Student: How can an antibody grip a helical surface where charged side chains, which are costly to pull out of water, lie beside hydrophobic ones? That is the problem at this site on a DUF86 domain-containing protein from Campylobacterota.

The target: MDKANISELIHFILQSIHLIKERFAPINSSDDFLANNDGLMRLDAISMRLQSIGEALKNIDKKERDFLLQVADKTYWSKIIKTREILTHHYIDIDAETIYDICSEKLDELEDNILKLQSKL

The starting antibody Fv: VH: QVQLQQSGPRLVRPSQTLSLTCAISGDSDKIIFHKDSWIRQSPSRGLEWLGRTYPDIFFLNYYAVSVKSRITVNPDTSRNQFTLQLNSVTPEDTALYYCARRLGYRRRSGDREYWGQGTLVTVSS VL: QSALTQPASVSGSPGQSITISCTGTSSDVGDLRRVSWYQQHPDKAPKVLLYDANRLSSGVSSRFSGSKSGNTASLTISGLQAEDQADYHCSSRGKNGVEVFGGGTKLTVL

Backbone model:
């Protein structure tokens, strides 16, 4: 049983969500990601953190098969993990509008679900 | 060459559900960062965007306020398709319906955009 | 629709330049985020000409150009040709991720 290791992965995910929110805060549209070097740096940093979150979720699922299912269905988690695979294999073609929409719409729900998982340890 | 082929009924009764399918062909590579949309056109309202989905990228969906309570756009990435469902239709939903796929290139959204042929749907009682 | 205003019609002669305006009239689209321009010939689906206000879509002639200033975007067609006779639509992304189309402009080539 890898409860301590799963706890570390959960903490990493929560920290990564916080860092994404910090990097996203000055971004008011997807165009801001592309407007200058600061925007591009934020786009790249956020994309890397989204990949890391997906990888951490995949590792949790490997260590404890049904743990994620306590909070949300299989489809929810598989789409987040799939996003990591896409970002890993297609990094050069990352679409700023898609990253903007993830950051503006989905981070709070993800954070809430990860906090629920933490409470199940 | 990317082509969008639409299918579905051309006559729907009021209060029923309008269902249309858009099938994409000619994309030899898997298209990863695409956005799939439905748009309709009528003489009285012109072009009207209905909704957009991002297949396999979280649950990202956007719908026009005018139809938000009645619409669902469902991706089916295994068949390279996406569908429109519009519930509780009225004669005001009579229109030429288009599907569209938008692609980005080198981080730019909208660089390429492909539209289906259009399906004229009549809602009649 | 009412949120993006286009002139109903414009006309020009072969070889001239013409400009079509698209003005945002609401707080949701007044910033004209990610403006696109479409050409539509009779009985055909719209075809994207420009995205992001001034970027040519792949395979579109450089005779088409776009600009944006304040609440107004403009499509300019230089070297007008008979084949340019069509309907032209603008669209803009709203602040909440929705899309809005203008009412369309009929271009007549005389």
């Amino acid at each position: 049983m890898d409860k301590a290791n799963i706890s570390e992965l959960i903490h990493f995910i929560l920290q990564s969500i916080h860092l994404i929110k910090e990097r996203f805060a000055p971004i008011n549209s997807s165009d801001d990601f592309l407007a200058n070097n600061d925007g591009l740096m934020r786009l790249d940093a956020i994309s890397m953190r989204l990949q890391s979150i997906g990888e951490a979720l995949k590792n949790i699922d490997k260590k404890e098969r049904d743990f994620l299912l306590q909070v949300a269905d299989k489809t929810y988690w598989s789409k987040i993990i799939k996003t990591r695979e896409i970002l890993t294999h297609h990094y050069i073609d990352i679409d700023a509008e898609t990253i903007y929409d993830i950051c503006s719409e989905k981070l709070d729900e993800l954070e809430d679900n990860i906090l629920k998982l933490q409470s199940k340890l | 060459q990317v082509q969008l082929q639409q299918s579905g009924p051309r006559l729907v009764r009021p209060s029923q559900t309008l269902s249309l399918t858009c099938a994409i062909s000619g994309d030899s590579d898997k298209i990863i960062f695409h956005k799939d949309s439905w748009i309709r056109q009528s003489p009285s309202r012109g072009l009207e965007w209905l909704g957009r989905t991002y297949p396999d990228i979280f649950f990202l969906n956007y719908y026009a306020v005018s139809v938000k309570s009645r619409i669902t756009v469902n991706p089916d990435t295994s068949r390279n398709q996406f569908t429109l469902q519009l519930n509780s239709v009225t004669p005001e939903d009579t229109a030429l319906y288009y599907c569209a796929r938008r692609l980005g290139y080198r981080r730019r959204s909208g660089d390429r955009e492909y539209w289906g042929q259009g399906t004229l749907v009549t809602v009649s009682s | 629709q009412s949120a993006l205003t286009q002139p109903a019609s414009v006309s020009g002669s072969p070889g001239q330049s013409i400009t079509i305006s698209c003005t945002g009239t609401s707080s949701d689209v007044g910033d004209l985020r990610r403006v696109s321009w479409y050409q539509q010939h009779p009985d055909k689906a719209p075809k994207v000409l420009l995205y992001d206000a001034n970027r040519l879509s792949s395979g579109v002639s450089s005779r088409f150009s776009g600009s944006k200033s304040g609440n107004t975007a403009s499509l300019t067609i230089s070297g007008l040709q008979a084949e340019d006779q069509a309907d032209y639509h603008c669209s803009s992304r709203g602040k909440n991720g929705v899309e809005v189309f203008g009412g369309g402009t009929k271009l007549t080539v005389l």

Tutor: Every structure and binding change here is a computational prediction, not an observation. Residues are numbered sequentially along each chain, not by an antibody scheme.

Student: What happens with lysine in place of heavy Tyr54 and asparagine in place of light Arg34?

Tutor: Predicted affinity decreases. The tyrosine rests against target Thr98 and hydrogen-bonds to Asp101; lysine bonds to Thr98 and forms salt bridges with Asp95 and Asp101. However, heavy Lys35 loses target Asp95, so the lysines may compete. Light Asn34 also trades a salt bridge with target Asp31 for a hydrogen bond to Ser30.

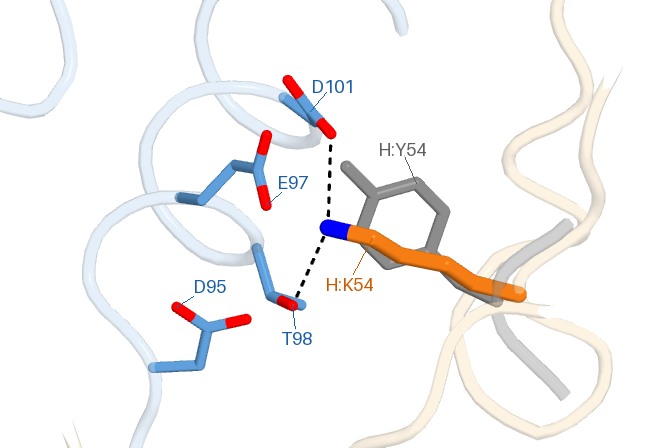
Lysine in place of heavy Tyr54 near target Asp95, Thr98 and Asp101, with the old side chain gray, the new orange and target residues blue. The close-ups each come from a single predicted structure, whose polar contacts are dashed; the text goes by what most predictions agree on, which may be fewer bonds.

Student: And arginine in place of heavy Tyr54, with glutamine in place of heavy Ser109?

Tutor: The modelled interface deteriorates. Arginine keeps contact with target Thr98 and pairs with Asp101, but glutamine loses the serine's contact with target Asp95. Either mutation could be responsible.

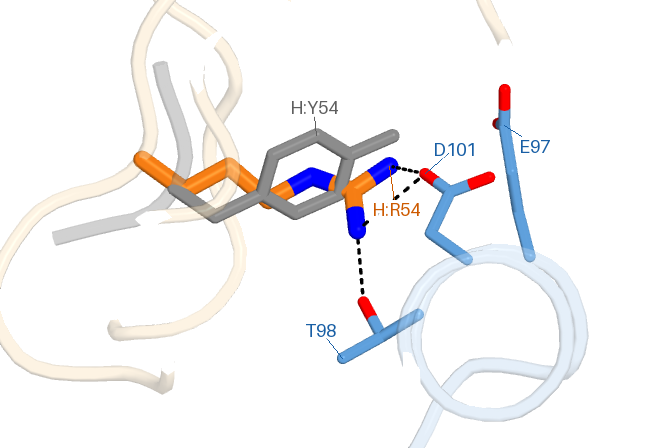
Arginine in place of heavy Tyr54, near target Thr98 and Asp101.

Student: What about leucine in place of heavy Phe58 and lysine in place of heavy Arg108?

Tutor: This variant is far less likely to bind, by the model. The phenylalanine lies against target Ile80, Thr83, Ile102 and Lys106, and the arginine against Leu34. The variant cannot be placed reliably, so its contacts are unknown.

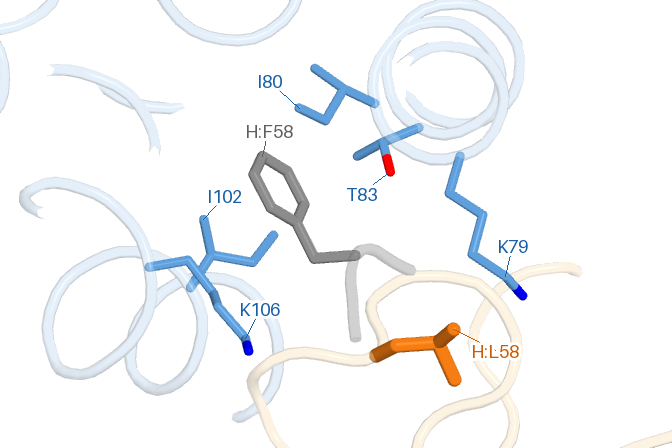
Leucine in place of heavy Phe58, overlaid on the earlier pose near target Ile80 and Ile102.

Student: Tryptophan in place of heavy Arg108, alone?

Tutor: Predicted affinity is essentially unchanged. Contact moves from target Leu34 to Ile92, including a hydrogen bond to its backbone, perhaps an even trade. The starting design remains the running best.

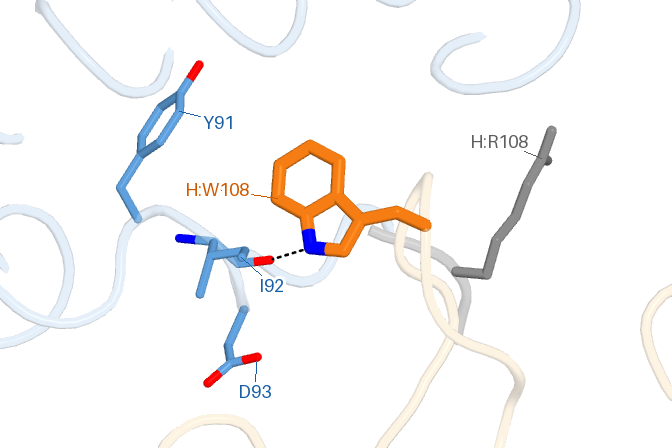
Tryptophan in place of heavy Arg108 near target Ile92, with the old binder overlaid on the new pose.

Student: Tyrosine in place of heavy Ile32, with histidine in place of heavy Lys35?

Tutor: Predicted affinity decreases. The isoleucine touches target Ile86 and His90, and the lysine bridges Asp95 and Glu97; neither replacement holds a lasting contact. Histidine, shorter and mostly neutral, probably suits that acidic pair poorly.

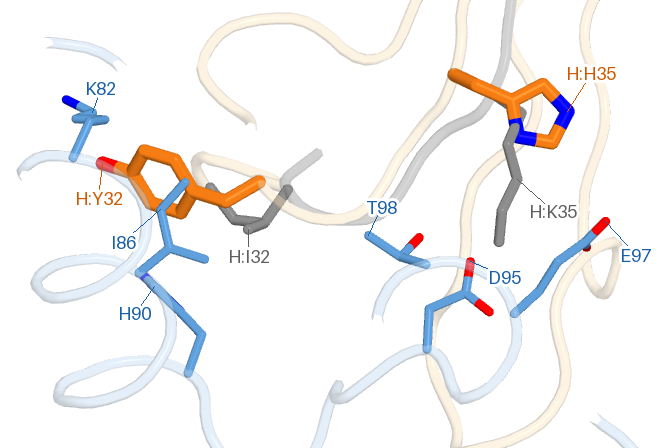
Tyrosine in place of heavy Ile32 and histidine in place of heavy Lys35, near target Ile86, His90, Asp95 and Glu97.

Student: In the heavy chain, what about lysine in place of Leu60, histidine in place of Arg106 and arginine in place of Ser109?

Tutor: Predicted affinity decreases sharply. Beforehand, the leucine nestles among target Asp101, Ile102, Glu105 and Lys106, the arginine grazes Asp93, and the serine meets Asp95. No dependable bound arrangement emerges afterward, leaving the cause unresolved.

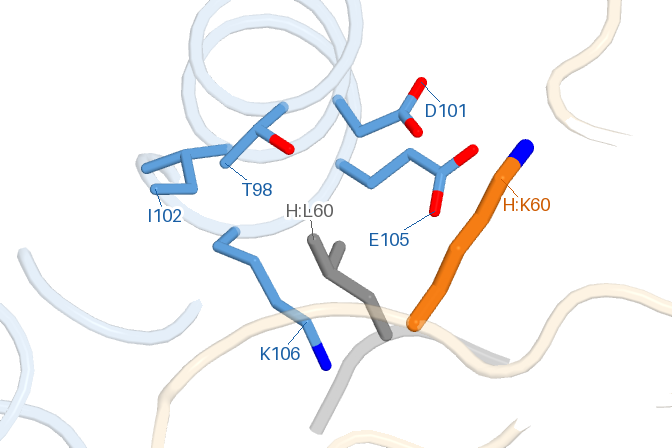
Lysine in place of heavy Leu60, near target Asp101, Ile102, Glu105 and Lys106.

Student: Again in the heavy chain, lysine in place of Ile31, tryptophan in place of Phe58 and glycine in place of Tyr105?

Tutor: The modelled interface improves, making this the running best. Tryptophan retains target Ile80, Ile102 and Lys106 and reaches Leu50 and Leu110, largely hydrophobic company for its larger ring. The lysine, like the isoleucine, makes no stable contact. Glycine brushes target Asp93 where the tyrosine has no regular partner, and its flexibility may help heavy Arg107 gain a backbone hydrogen bond with target Ile94. No single mutation can take the credit.

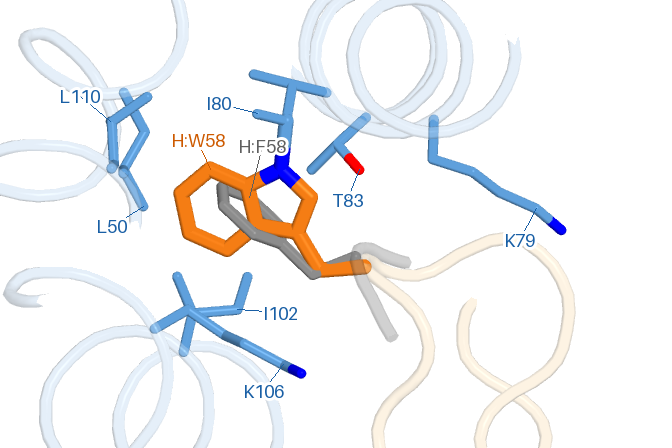
Tryptophan in place of heavy Phe58, near target Leu50, Ile80, Ile102 and Leu110.

Student: From there, glycine in place of heavy Phe59 and glutamate in place of light Arg33?

Tutor: Predicted affinity increases, and both mutations carry forward. Glycine gives up the ring's packing against target Thr75, Tyr76 and Lys79. Light residue 33 shifts from target Asn28 and Ser29 to hydrogen bonds with Ser30, despite the like charge of Asp31 nearby. New hydrogen bonds also join heavy Lys31 to target His90 and heavy Trp58 to target Thr83. These gains may outweigh the lost packing.

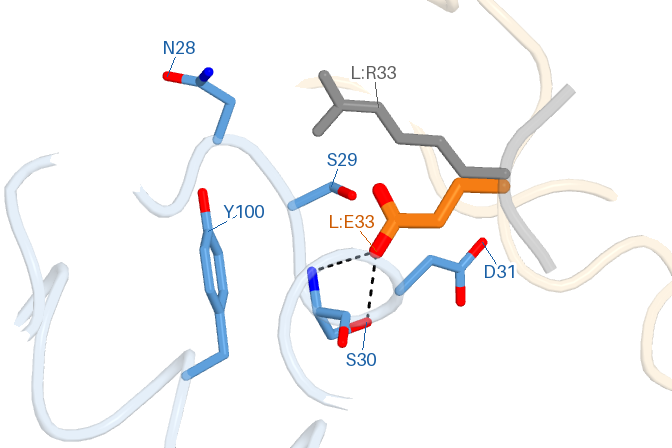
Glutamate in place of light Arg33, near target Asn28, Ser29, Ser30 and Asp31.

Student: Valine in place of heavy Ile57 and arginine in place of heavy Gly104?

Tutor: The modelled interface deteriorates greatly. Valine preserves contact with target Ile102, and arginine forms a salt bridge with Asp95, which glycine only skims. But heavy Lys35 and Arg102 lose their bridges to target Asp95 and Glu97 respectively, suggesting a disrupted charge network.

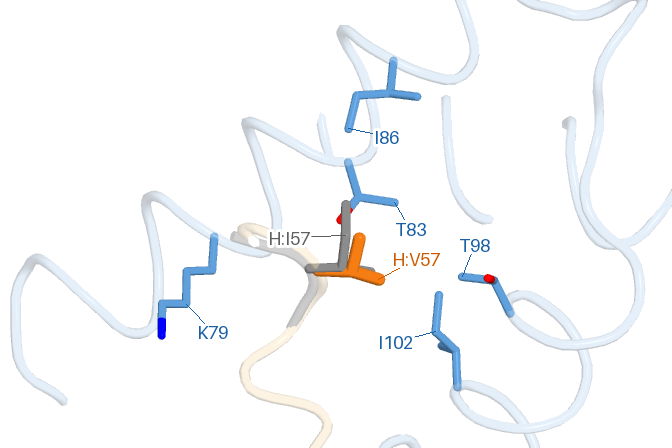
Valine in place of heavy Ile57, near target Ile86, Thr98 and Ile102.

Student: How does the heavy chain take tyrosine in place of Asp56, alanine in place of Gly59 and leucine in place of Gly104?

Tutor: Binding becomes much less likely, by the model. Tyrosine, like the aspartate, makes only glancing contacts around target Lys82. Where the glycines touch lightly, alanine adds a backbone hydrogen bond to target Lys106 and leucine presses against Asp95. Heavy Lys35 again loses that aspartate, possibly through crowding.

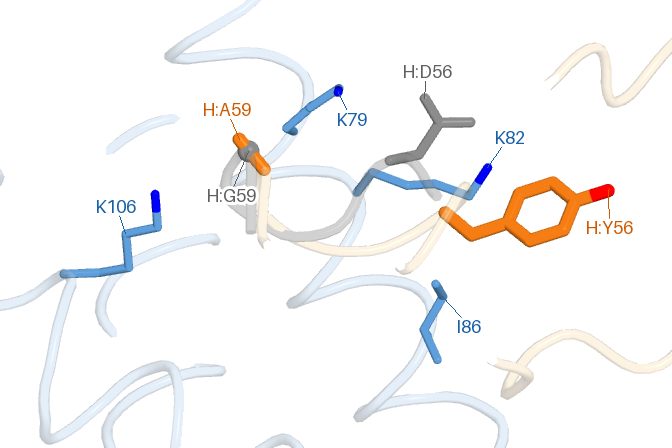
Tyrosine in place of heavy Asp56 and alanine in place of heavy Gly59, near target Lys82, Ile86 and Lys106.

Student: Tryptophan in place of light Glu99?

Tutor: Predicted affinity decreases. The glutamate has no persistent target partner, and tryptophan merely grazes target Glu97. That acid gains heavy Arg52 as a partner but loses heavy Arg102, so the harm may be indirect.

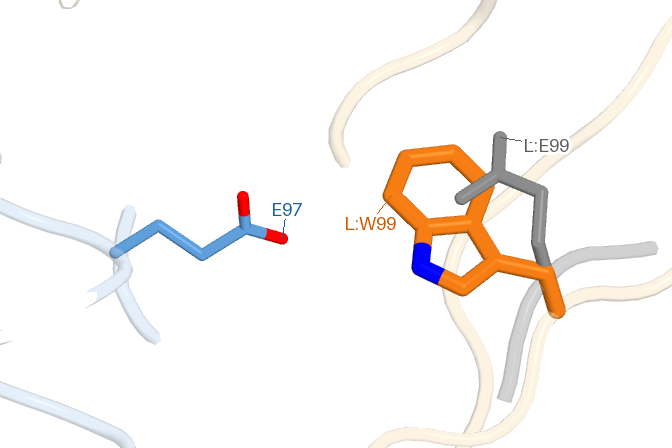
Tryptophan in place of light Glu99, near target Glu97.

Student: Tyrosine in place of heavy Lys35, serine in place of heavy Asp56 and asparagine in place of light Glu33?

Tutor: There is a large decrease in predicted affinity. Tyrosine forfeits the salt bridges to target Asp95 and Glu97, and asparagine the hydrogen bonds to Ser30. Serine, like the aspartate, stays loosely engaged. The lost polar bonds are a plausible cause.

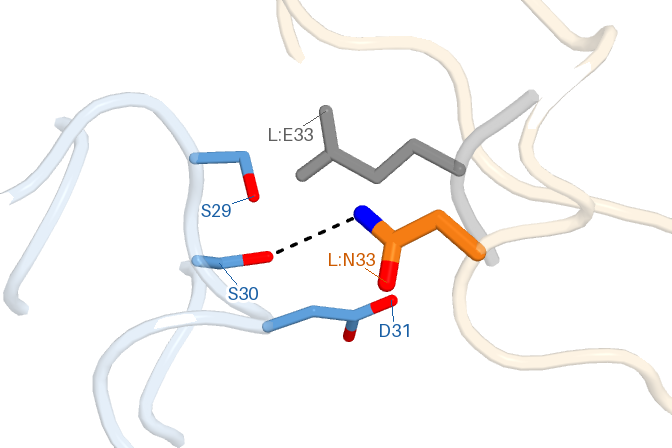
Asparagine in place of light Glu33, near target Ser30 and Asp31.

Student: Lysine in place of light Arg93?

Tutor: The model makes this variant less likely to bind. Both side chains bridge target Glu97 and Asp101, so the contacts do not explain it. Arginine's broad, flat charged group may span the acids better.

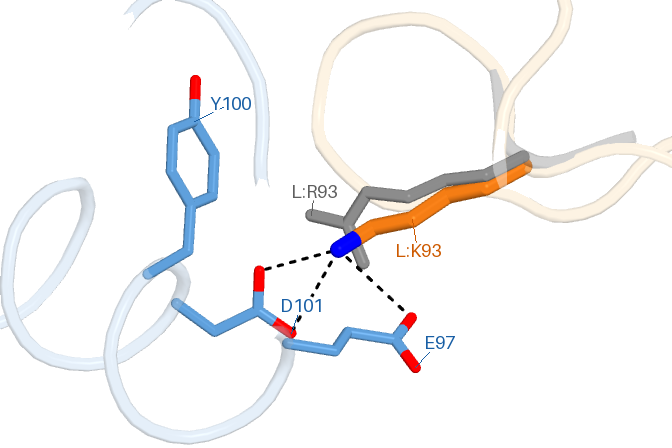
Lysine in place of light Arg93, near target Glu97 and Asp101.

Student: And lysine in place of light Arg93 together with histidine in place of light Arg34?

Tutor: The modelled interface deteriorates relative to the running best. There, light Arg34 pairs with target Glu97; histidine instead hydrogen-bonds to Ser30. The lysine keeps its bridges but is unfavorable alone, so histidine's share is unclear.

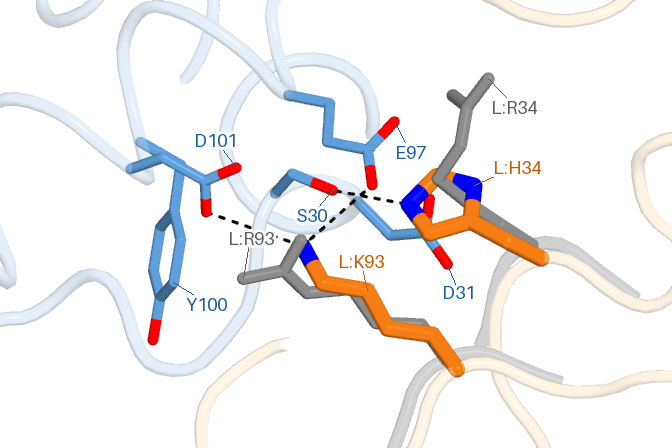
Lysine in place of light Arg93 and histidine in place of light Arg34, near target Ser30, Glu97 and Asp101.

Student: What does tyrosine in place of heavy Lys35 do by itself?

Tutor: Predicted affinity decreases steeply. Salt bridges with target Asp95 and Glu97 give way to faint contact. This isolates the position and suggests that the acidic pair needs a positive charge here, which a bulky neutral ring cannot supply.

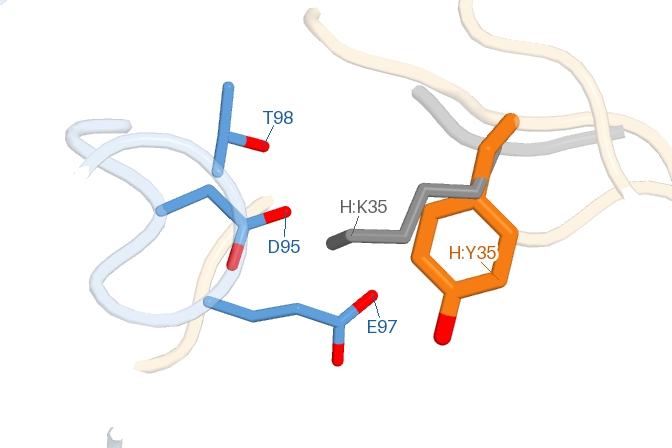
Tyrosine in place of heavy Lys35, near target Asp95 and Glu97.

Student: Leucine in place of heavy Tyr54 and aspartate in place of heavy Gly105?

Tutor: The modelled interface deteriorates. Leucine still meets target Thr98 but lacks the hydroxyl to bond with Asp101. Aspartate, like the glycine, lies at the edge of target Asp93 and Asp95, where its charge may be repelled.

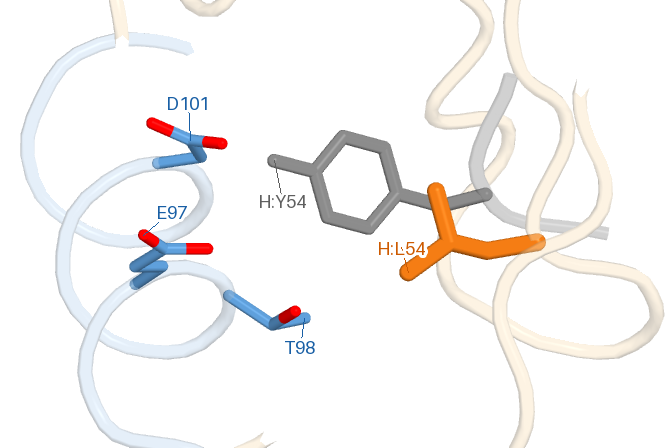
Leucine in place of heavy Tyr54, near target Thr98 and Asp101.

Student: Glycine in place of heavy Trp58?

Tutor: Predicted affinity increases, and this becomes the running best. The ring's hydrophobic contacts and its bond to target Thr83 disappear. Instead, backbone hydrogen bonds link the glycine to target Lys106 and heavy Pro55 to target Lys79, while heavy Arg52 pairs with target Asp101. A more flexible loop may settle into a better fit, though the contacts leave unclear why that outweighs so much packing.

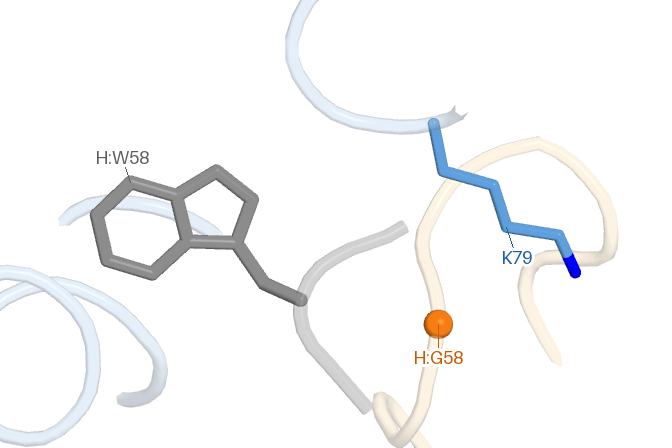
Glycine in place of heavy Trp58 near target Lys79, with the old binder overlaid on the new pose.

Student: Which design is best overall?

Tutor: That one, carrying heavy Lys31, Gly58, Gly59 and Gly105, and light Glu33. By the model, it is far more likely to bind than the start, and its interface is confidently predicted.

Its sequence: VH: QVQLQQSGPRLVRPSQTLSLTCAISGDSDKKIFHKDSWIRQSPSRGLEWLGRTYPDIGGLNYYAVSVKSRITVNPDTSRNQFTLQLNSVTPEDTALYYCARRLGGRRRSGDREYWGQGTLVTVSS VL: QSALTQPASVSGSPGQSITISCTGTSSDVGDLERVSWYQQHPDKAPKVLLYDANRLSSGVSSRFSGSKSGNTASLTISGLQAEDQADYHCSSRGKNGVEVFGGGTKLTVL

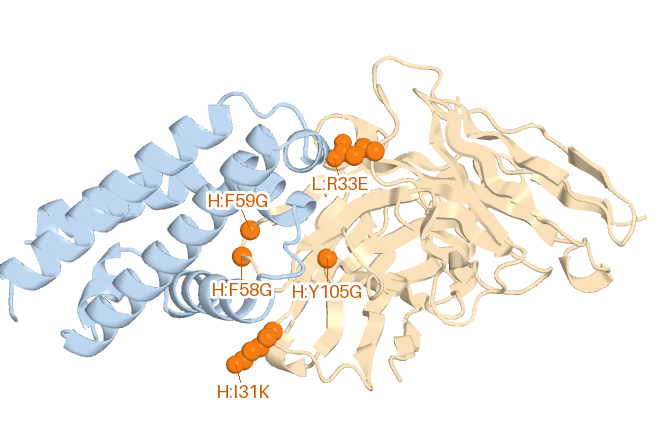
The final complex, with the target pale blue, the binder pale orange and side chains that differ from the start as orange spheres.

Student: So what does this target want from a binder?

Tutor: The predictions favor well-placed positive charges facing target Asp95, Glu97 and Asp101. The clearest cases are lysine at heavy 35 and arginine at light 93, joined by heavy Arg52 and light Arg34. Heavy Tyr54 and Tyr62 offer hydrogen bonds to target Asp101, and light Glu33 bonds to target Ser30.

Hydrophobic packing comes from heavy Ile32, Phe33, Ile57 and Leu60, around target His90, Ile86, Ile102 and Lys106. Beside target Lys79 and Lys106, the predictions favor backbone bonding, with glycine preferred to tryptophan at heavy 58. Glycines at heavy 59 and 105 have support only in combination with other mutations.

The predictions argue against neutral rings at heavy 35, lysine at light 93 and tryptophan at light 99. Less certainly, they discourage replacing heavy Tyr54 or enlarging heavy Gly104, especially where a new contact with target Asp95 comes at the expense of heavy Lys35.